The target is the OCP N-terminal domain-containing protein from Cyanobacteriota, and the binder is a small four-helix protein of 90 residues. What is called binding here is a computer's forecast: the structures and the outcomes alike are calculated, and none has been measured.

Target sequence: MTAIDVRLQFEQAVESFESVDVDCKIAVLWQIYDTLGQAFAAIAPVALFSQAVQQLLGQIQQVDRNDQSAILRDILAGADTRFSQAYQNLNGNMKLAFWHRLFNLMPANRLPLTACQDGSATTKALLARINTMGLNERLHFLRRVVG

Starting design: SEEEETAKLEALAKEAMKGNLYGELLDEADEDLENFLKEMKKKGASKKKIKILEEIIKLLKKMRKALKKKDVKEFVKYLKKYKKAVKKIQ

Structure prediction before any mutation:
């Protein structure tokens, strides 16, 4: 596979992620972070200990569970809320760490993962494409889509 | 099992060595962690916490060296020690 073909497949994955609804975006992110495990912690240790990330996570956890899902949707949509603004003020590594810590702090049943009710054909194809990515490509993808 | 964990970490190390991004993120992490350590000292963090943070910085530098040498076993050795050190702070 040529370098051009690899880049095109990467951009197609980014486009697919942008096209799925926000609950499916959250489900895809959760799946990617589940596969990264401790590899991510090695690349962004300060982001894992960042006071800004910890404060944002704490503020979200204080909100009623039913409203936590809406906050996550707002963050991914770039809505004009104080939570989205706080997220946007994080640097790229801190944004990566936010999702990593969120998915470690919140059990799957508190996340709106079941609202992505169809593994739509687009979502299923995206996950299959991500499963073929190596570590560097997955990290690059995450940085691209959450950044 | 321990053998399965080591095999997973070695596979991750080999993947990290195929490209530049992981190394670039480790370089950024080193700078960020040095600045974080300075802030923790300024805020009067405990001597124990400071010592663990200093150990983490040393381990990251050793991981970066192993990555540049493409030494999979050495990288995994220090990654395991890094994971233990991070748990002490959390």

In the predicted complex, the binder lies across a helical face of the target. Helix 2 supplies much of the contact. Its L21, Y22 and L25 meet the target's I43, L135, L139, H140 and R143, while L33 and F36 reach the target's V46 and F49. Helix 1 adds L12 against the target's A39, and E15 and A16 beside the target's L135 and N136. From helix 4, Y82 lies along the target's A41, A42 and P45, and V86 and I89 touch the target's F49. There is a polar side too: the binder's E28 forms a salt bridge with the target's R143 and a hydrogen bond with the target's N93. This starting design is the first working design.

### I to V at position 89

Q: Position 89 is near the end of helix 4. What happens with the mutation I to V at position 89?

A: It comes out level with the working design in the prediction, so the working design stays as it is. I89 rests against the target's F49, and V89 does the same. Elsewhere, the binder's Y82 loses its contact with the target's A41. V is only slightly smaller than I and just as greasy, which probably explains why so little changes.

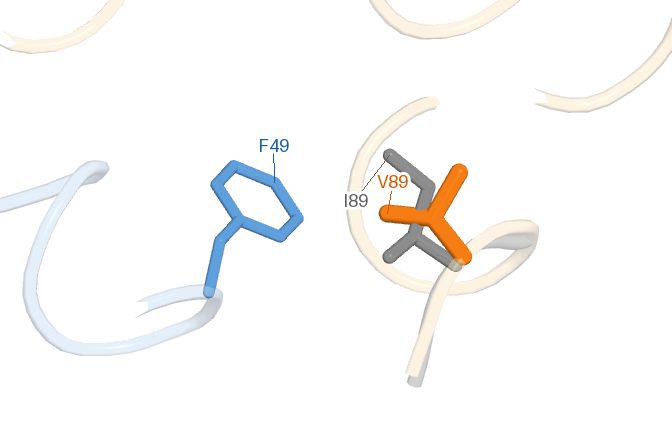
Close-up of I to V at position 89 with the target's F49, the old binder laid onto the new pose; old side chain gray, new one orange, target residues blue. Only one of the repeated predictions is pictured each time, with dashes for its possible hydrogen bonds; the text goes by what most predictions agree on, which may be fewer bonds.

### Positions 25, 28 and 86

Q: What if helix 2 takes L to E at position 25 and E to Q at position 28, while helix 4 takes V to I at position 86?

A: This design is disfavored by the calculation, and the working design is kept. In that design, L25 sits against the target's I43, L139 and R143, E28 pairs with the target's R143 and N93, and V86 touches the target's F49. The model cannot place the new version at the site with confidence, so its contacts can't be read. Q28 has no charge to offer the target's R143, which may hurt, but the mutations come together and none can be blamed alone.

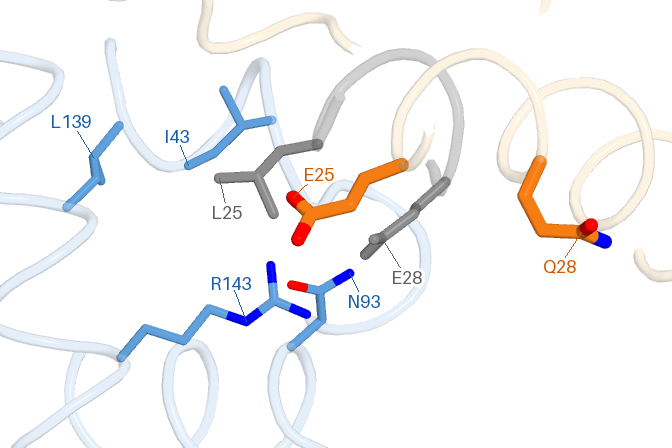
Close-up of L to E at position 25 and E to Q at position 28 with the target's I43, N93, L139 and R143, the variant laid onto the earlier design's pose.

### Positions 25, 83 and 89

Q: Now L to E at position 25 in helix 2 is joined by two mutations in helix 4, K to L at position 83 and I to V at position 89. How does this design fare?

A: It comes out behind in the prediction, and the working design stands. Again the model finds no placement it trusts. The residues replaced are L25, against the target's I43, L139 and R143; K83, which only grazes the target's Q38; and I89, on the target's F49. I to V at position 89 is level when tried alone, so suspicion falls more on the other two. A charged E among greasy neighbors is a likely problem, though K to L at position 83 is not cleared.

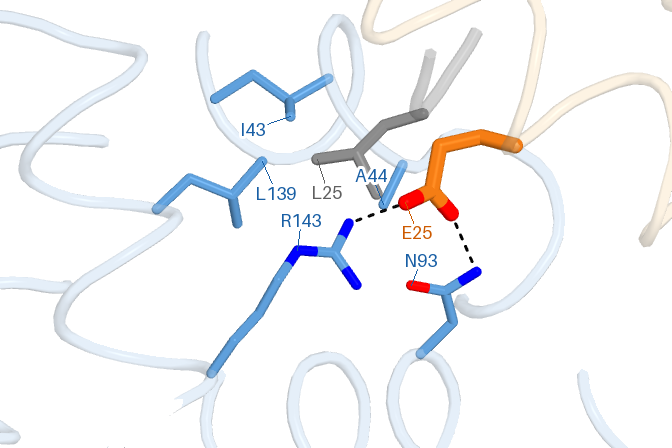
Close-up of L to E at position 25 with the target's I43, A44, N93, L139 and R143.

### Positions 22, 26 and 36

Q: Three mutations fall along helix 2: Y to F at position 22, L to M at position 26 and F to I at position 36. Do they help or hurt?

A: The calculation favors this design by a wide margin, and it becomes the working design. F22 keeps its backbone hydrogen bond to the target's N136 and its contacts with the target's L135 and L139; it gains the target's A39 and A42 and gives up I43. M26 still only brushes the target's A42. I36 stays on the target's F49, trading V46 for S50. Around them, the binder's L33 and I56 now reach the target's P45, and A29 replaces L25 on the target's I43. F lacks the hydroxyl of Y, which may suit these greasy neighbors, but the gain belongs to the set, not to any one mutation.

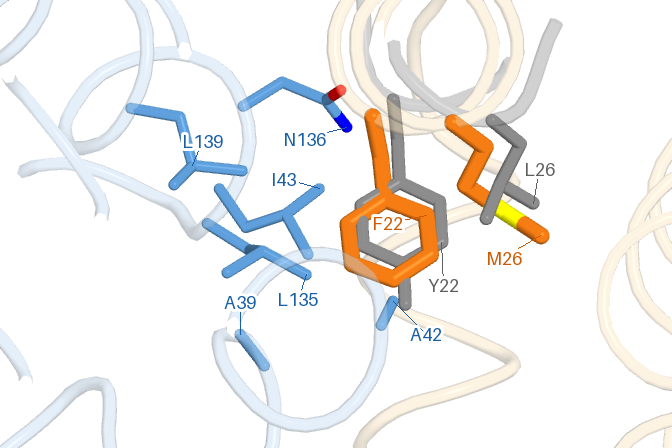
Close-up of Y to F at position 22 and L to M at position 26 with the target's A39, A42, I43, L135, N136 and L139.

### E to F at position 15

Q: Position 15 is in helix 1. What does E to F at position 15 do to the new working design?

A: It is disfavored by the calculation and is not carried forward. E15 touches the target's L135, and its backbone hydrogen-bonds to the target's N136. F15 keeps the first contact but loses the second, and the backbone bonds from the binder's A16 and L21 to the same N136 disappear as well. The bulk of F may hold the binder's backbone away from N136.

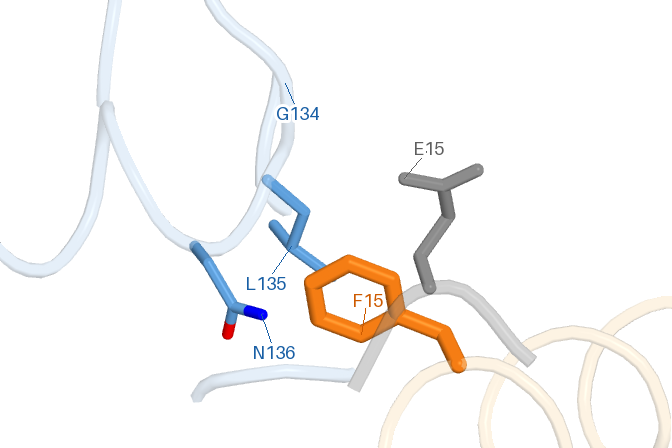
Close-up of E to F at position 15 with the target's G134, L135 and N136.

### Positions 25, 53 and 86

Q: What follows from L to R at position 25 in helix 2, L to I at position 53 in helix 3 and V to Y at position 86 in helix 4?

A: This design comes out far behind in the prediction, and the working design remains. There, L25 lies against the target's L96, L139 and R143, with a backbone hydrogen bond to the target's N93; L53 rests on the target's F49; and V86 lightly touches the target's P45 and L48. With the mutations, the model has no reliable placement to show. R25 would bring a positive charge near the target's positive R143, a plausible source of trouble, but the share of each mutation is unknown.

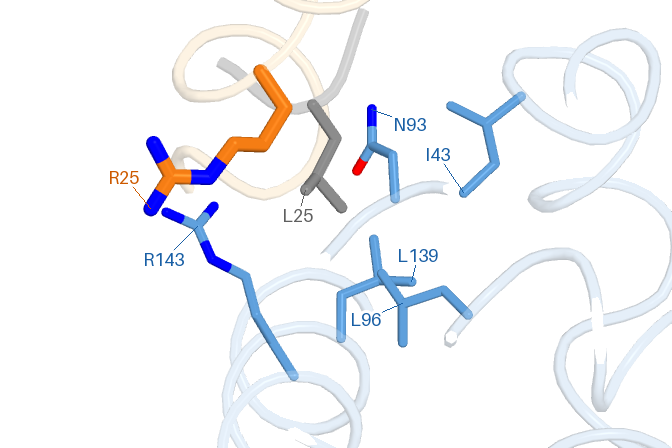
Close-up of L to R at position 25 with the target's I43, N93, L96, L139 and R143, the variant laid onto the earlier design's pose.

### L to Q at position 33

Q: Position 33 is midway along helix 2. Can it take L to Q?

A: The calculation strongly disfavors this design, and the working design is unchanged. L33 sits against the target's P45 and V46, both greasy. With Q33 the binder is no longer placed with confidence. The likely reason is polarity: Q offers a polar group where the target offers these side chains little to pair with it.

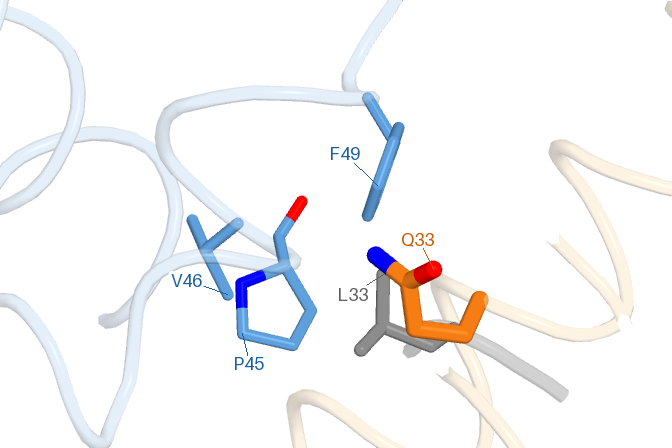
Close-up of L to Q at position 33 with the target's P45, V46 and F49.

### Q to H at position 90

Q: Position 90 is the binder's last residue, in a loop after helix 4. Does Q to H at position 90 matter?

A: The prediction shows no real difference, and the working design keeps its Q. Q90 touches the target's L48, while H90 holds no lasting contact with the target. Since losing that touch costs nothing visible, it probably contributes little.

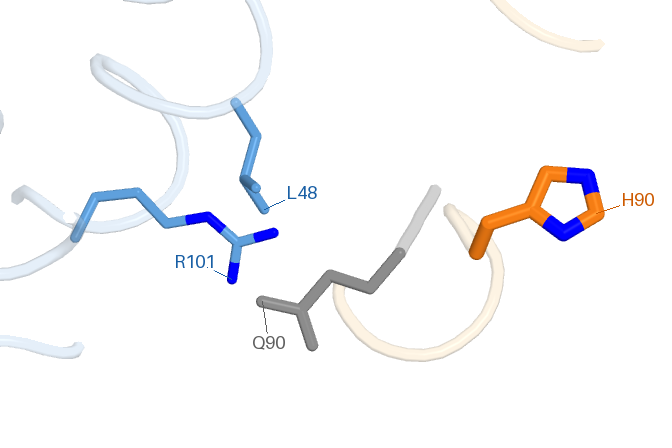
Close-up of Q to H at position 90 with the target's L48 and R101.

### L to N at position 25

Q: Here L to N at position 25, in helix 2, is made by itself. What does it show?

A: This design falls far behind in the prediction and is set aside. L25 covers the target's L96, L139 and R143 and hydrogen-bonds through its backbone to the target's N93. N25 keeps only a hydrogen bond to the target's R143. Nearby, the binder's D32 picks up a hydrogen bond to the target's N93, but A16 loses its backbone bond to the target's N136. One new polar link seems not to repay the greasy contact given up.

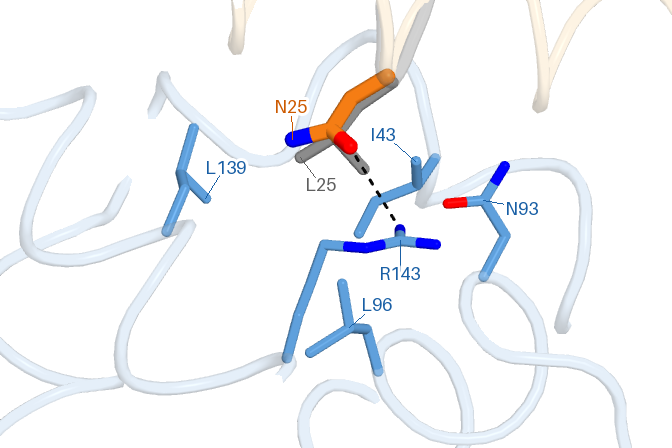
Close-up of L to N at position 25 with the target's I43, N93, L96, L139 and R143.

### Positions 12, 82 and 83

Q: L to D at position 12 changes helix 1, while Y to R at position 82 and K to P at position 83 change helix 4. Where does this design land?

A: It is disfavored by the calculation, and the working design holds. L12 lies on the target's Q38 and A39; D12 instead makes a side-chain hydrogen bond to the backbone of Q38. Y82 hydrogen-bonds to the backbone of the target's A41 and A42 and rests on both and on P45; R82 keeps only P45. K83 hydrogen-bonds to the target's Q38, and P83 has no lasting contact. P is also a poor fit within a helix, which may add to the loss, but the three effects can't be separated.

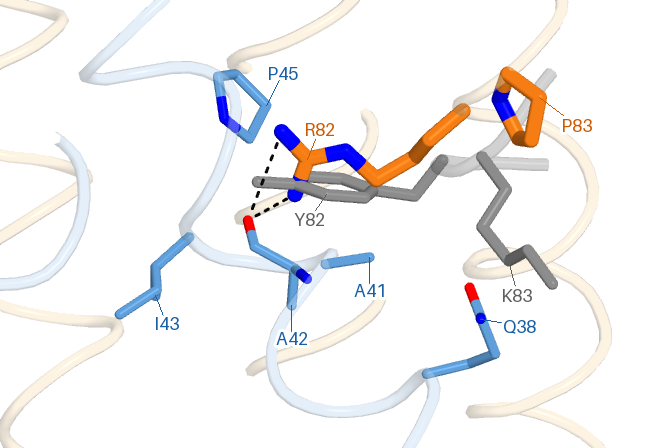
Close-up of Y to R at position 82 and K to P at position 83 with the target's Q38, A41, A42, I43 and P45.

### L to W at position 33

Q: Position 33 in helix 2 comes up again, this time with L to W, a greasy but much larger residue. Is it accepted?

A: No, the calculation disfavors it heavily, and L33 stays in the working design. L33 meets the target's P45 and V46, and with W33 the model loses its confident placement. W is probably too large for the room there. Greasiness alone does not seem to be enough at this position.

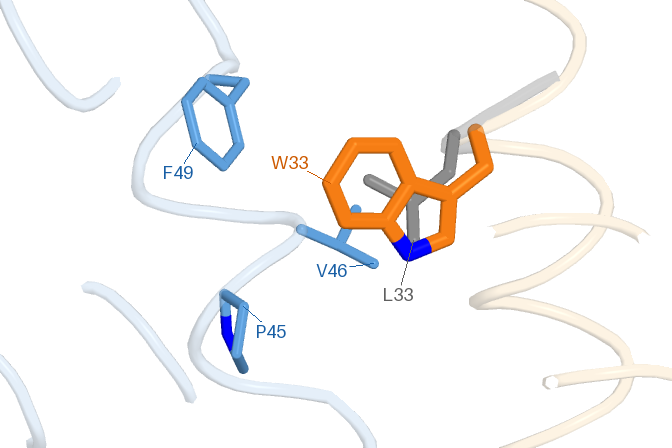
Close-up of L to W at position 33 with the target's P45, V46 and F49.

### E to I at position 28

Q: What does E to I at position 28, in helix 2, do?

A: It comes out behind in the prediction, so the working design keeps E28. E28 forms a salt bridge with the target's R143. I28 gives that up and leans on the target's I43 and N93 instead, while the binder's V86 gains the target's P45. The added greasy contact apparently does not make up for the lost pairing of opposite charges.

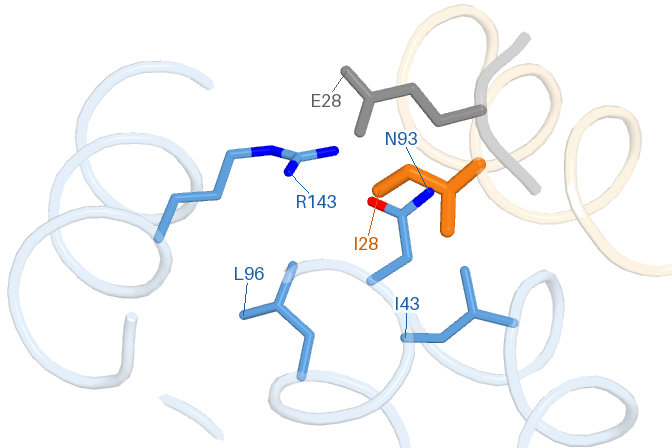
Close-up of E to I at position 28 with the target's I43, N93, L96 and R143.

### Positions 15, 19 and 79

Q: E to L at position 15 in helix 1, G to Y at position 19 in the following loop and L to E at position 79 in helix 4 are made together. What is the result?

A: This design comes out far behind in the prediction and is not adopted. The whole binder shifts on the target. L15 loses both the target's L135 and the backbone bond to N136, Y19 finds no lasting contact, and E79 only skims the target's Q38. The backbone bonds from the binder's A16 and L21 to the target's N136 go too. Y is far bulkier than G, which may help cause the shift, but the mutations can't be told apart.

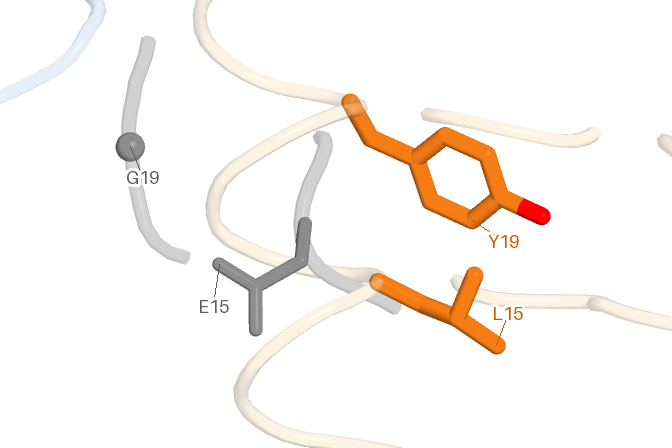
Close-up of E to L at position 15 and G to Y at position 19, the old binder laid onto the new pose, with no target residue close enough to be drawn.

### Positions 15, 17 and 32

Q: How does the working design respond to E to S at position 15 and M to Q at position 17, both in helix 1, plus D to Q at position 32 in helix 2?

A: The calculation disfavors the change by a wide margin, and the working design stays. S15 keeps the backbone bond to the target's N136 and swaps its contact with the target's L135 for a side-chain hydrogen bond to that residue's backbone. Position 17 has no lasting contact before or after. D32 hydrogen-bonds to the target's N91, while Q32 makes only glancing contacts. These changes look too modest to explain so large a drop.

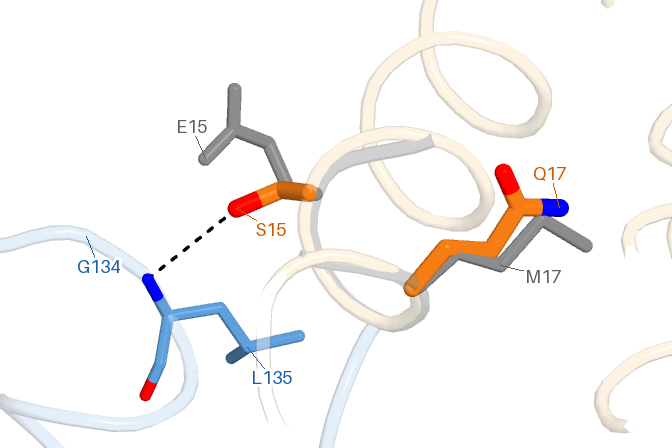
Close-up of E to S at position 15 and M to Q at position 17 with the target's G134 and L135.

### L to M at position 9

Q: Position 9 is in helix 1. Does L to M at position 9 change the picture?

A: It ranks about even with the working design in the prediction, and L9 is retained. Both L9 and M9 rest on the target's Q38. The binder's K83 loses its hydrogen bond to Q38, and L25 takes over from A29 on the target's I43. L and M are both greasy and similar in size, which fits the small effect.

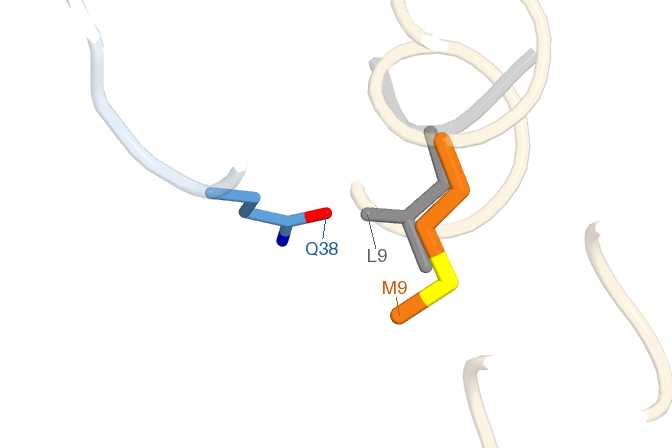
Close-up of L to M at position 9 with the target's Q38.

### L to E at position 21

Q: Position 21 is at the start of helix 2. What happens with L to E at position 21?

A: This design is plainly favored by the calculation and becomes the working design. L21 touches the target's L139, H140 and R143, with a backbone hydrogen bond to the target's N136. E21 keeps all of this, also touches N136, and adds a salt bridge with R143. That new pairing of opposite charges is the likely reason, and since the mutation is made alone, the gain is its own.

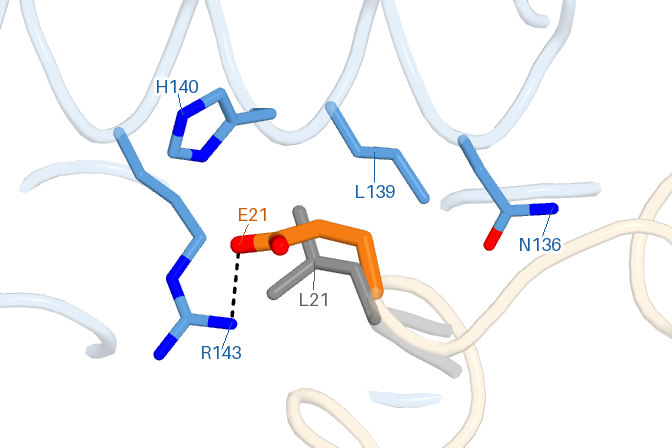
Close-up of L to E at position 21 with the target's N136, L139, H140 and R143.

### Positions 8, 21 and 36

Q: K to A at position 8 in helix 1 is combined with E to V at position 21 and I to M at position 36, both in helix 2. Does the new working design give way?

A: Neither side comes out ahead in the prediction, so the working design is kept. Position 8 has no lasting contact either way, and M36 touches the target's F49 and S50 just as I36 does. V21 keeps the backbone bond to the target's N136 but loses the salt bridge with R143. The binder's E24 now forms one with R143 instead, which may be why the loss doesn't show.

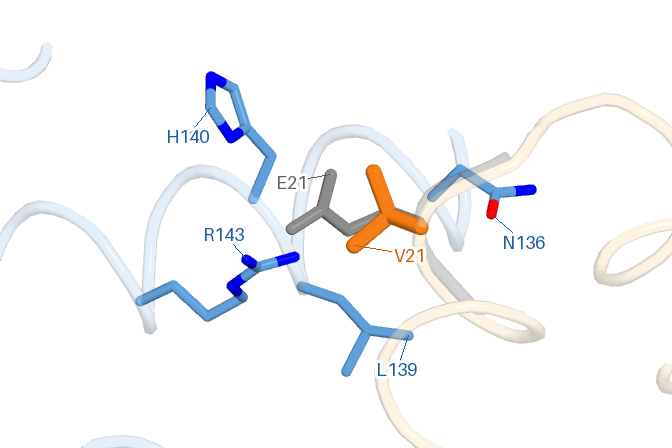
Close-up of E to V at position 21 with the target's N136, L139, H140 and R143.

### Positions 22, 82 and 83

Q: What if F to N at position 22 in helix 2 is made along with Y to W at position 82 and K to A at position 83 in helix 4?

A: This design comes out far behind in the prediction, and the working design is unchanged. There, F22 lies on the target's A39 and L139, Y82 hydrogen-bonds to the backbone of the target's A41 and A42, and K83 hydrogen-bonds to the target's Q38. The model gives the new version no dependable placement. N is polar where F meets greasy side chains, a likely part of the problem, but the mutations are not tested apart.

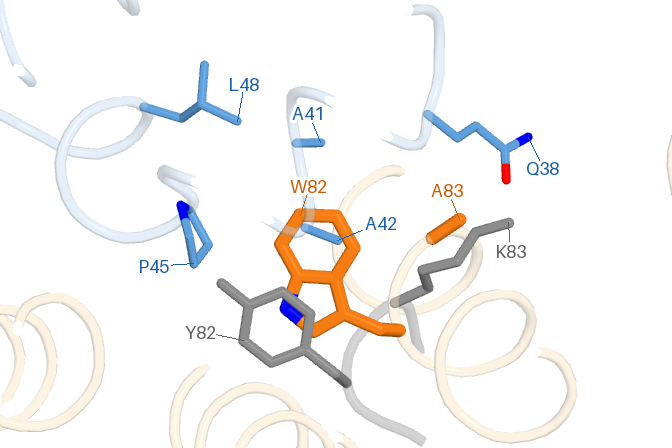
Close-up of Y to W at position 82 and K to A at position 83 with the target's Q38, A41, A42, P45 and L48.

### The best design

Q: Which design is the overall best?

A: It is the one that adds L to E at position 21 to the earlier set of Y to F at position 22, L to M at position 26 and F to I at position 36. The calculation favors it by a large margin over the starting design, and its predicted interface is confident.

Final design: SEEEETAKLEALAKEAMKGNEFGELMDEADEDLENILKEMKKKGASKKKIKILEEIIKLLKKMRKALKKKDVKEFVKYLKKYKKAVKKIQ

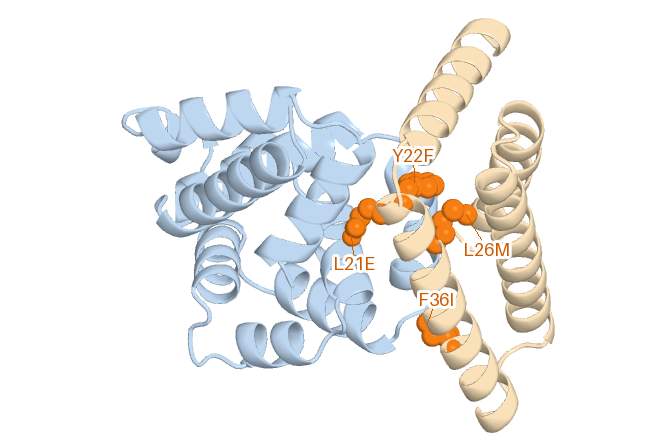
The whole final complex, target pale blue and binder pale orange, with the side chains that differ from the start as orange spheres.

### What this target wants from a binder

Q: What do the predictions favor against this target?

A: They favor a greasy, well-fitted helix 2 with negative charge near the target's R143. Position 33 wants L against the target's P45 and V46: Q and W each fail there alone, one polar and the other bulky. Position 25 also wants L. N fails there alone, and E and R lose in company.

For the target's R143, E is the better choice at position 28, where I alone falls behind. E also beats L at position 21, though V there comes out level in a mixed design, so that charge may be replaceable.

Position 15 is best left as E: F alone is worse, and L and S lose in mixed designs. F at position 22 and I at position 36 belong to a winning set, so their separate worth is unproven. Y82 and K83 make hydrogen bonds that look worth keeping, but they are only changed alongside other residues.

Some places are forgiving. M at position 9, V at position 89 and H at position 90 make little difference. What to avoid is a polar or oversized residue at position 33, a polar one at position 25, and the loss of negative charge at position 28.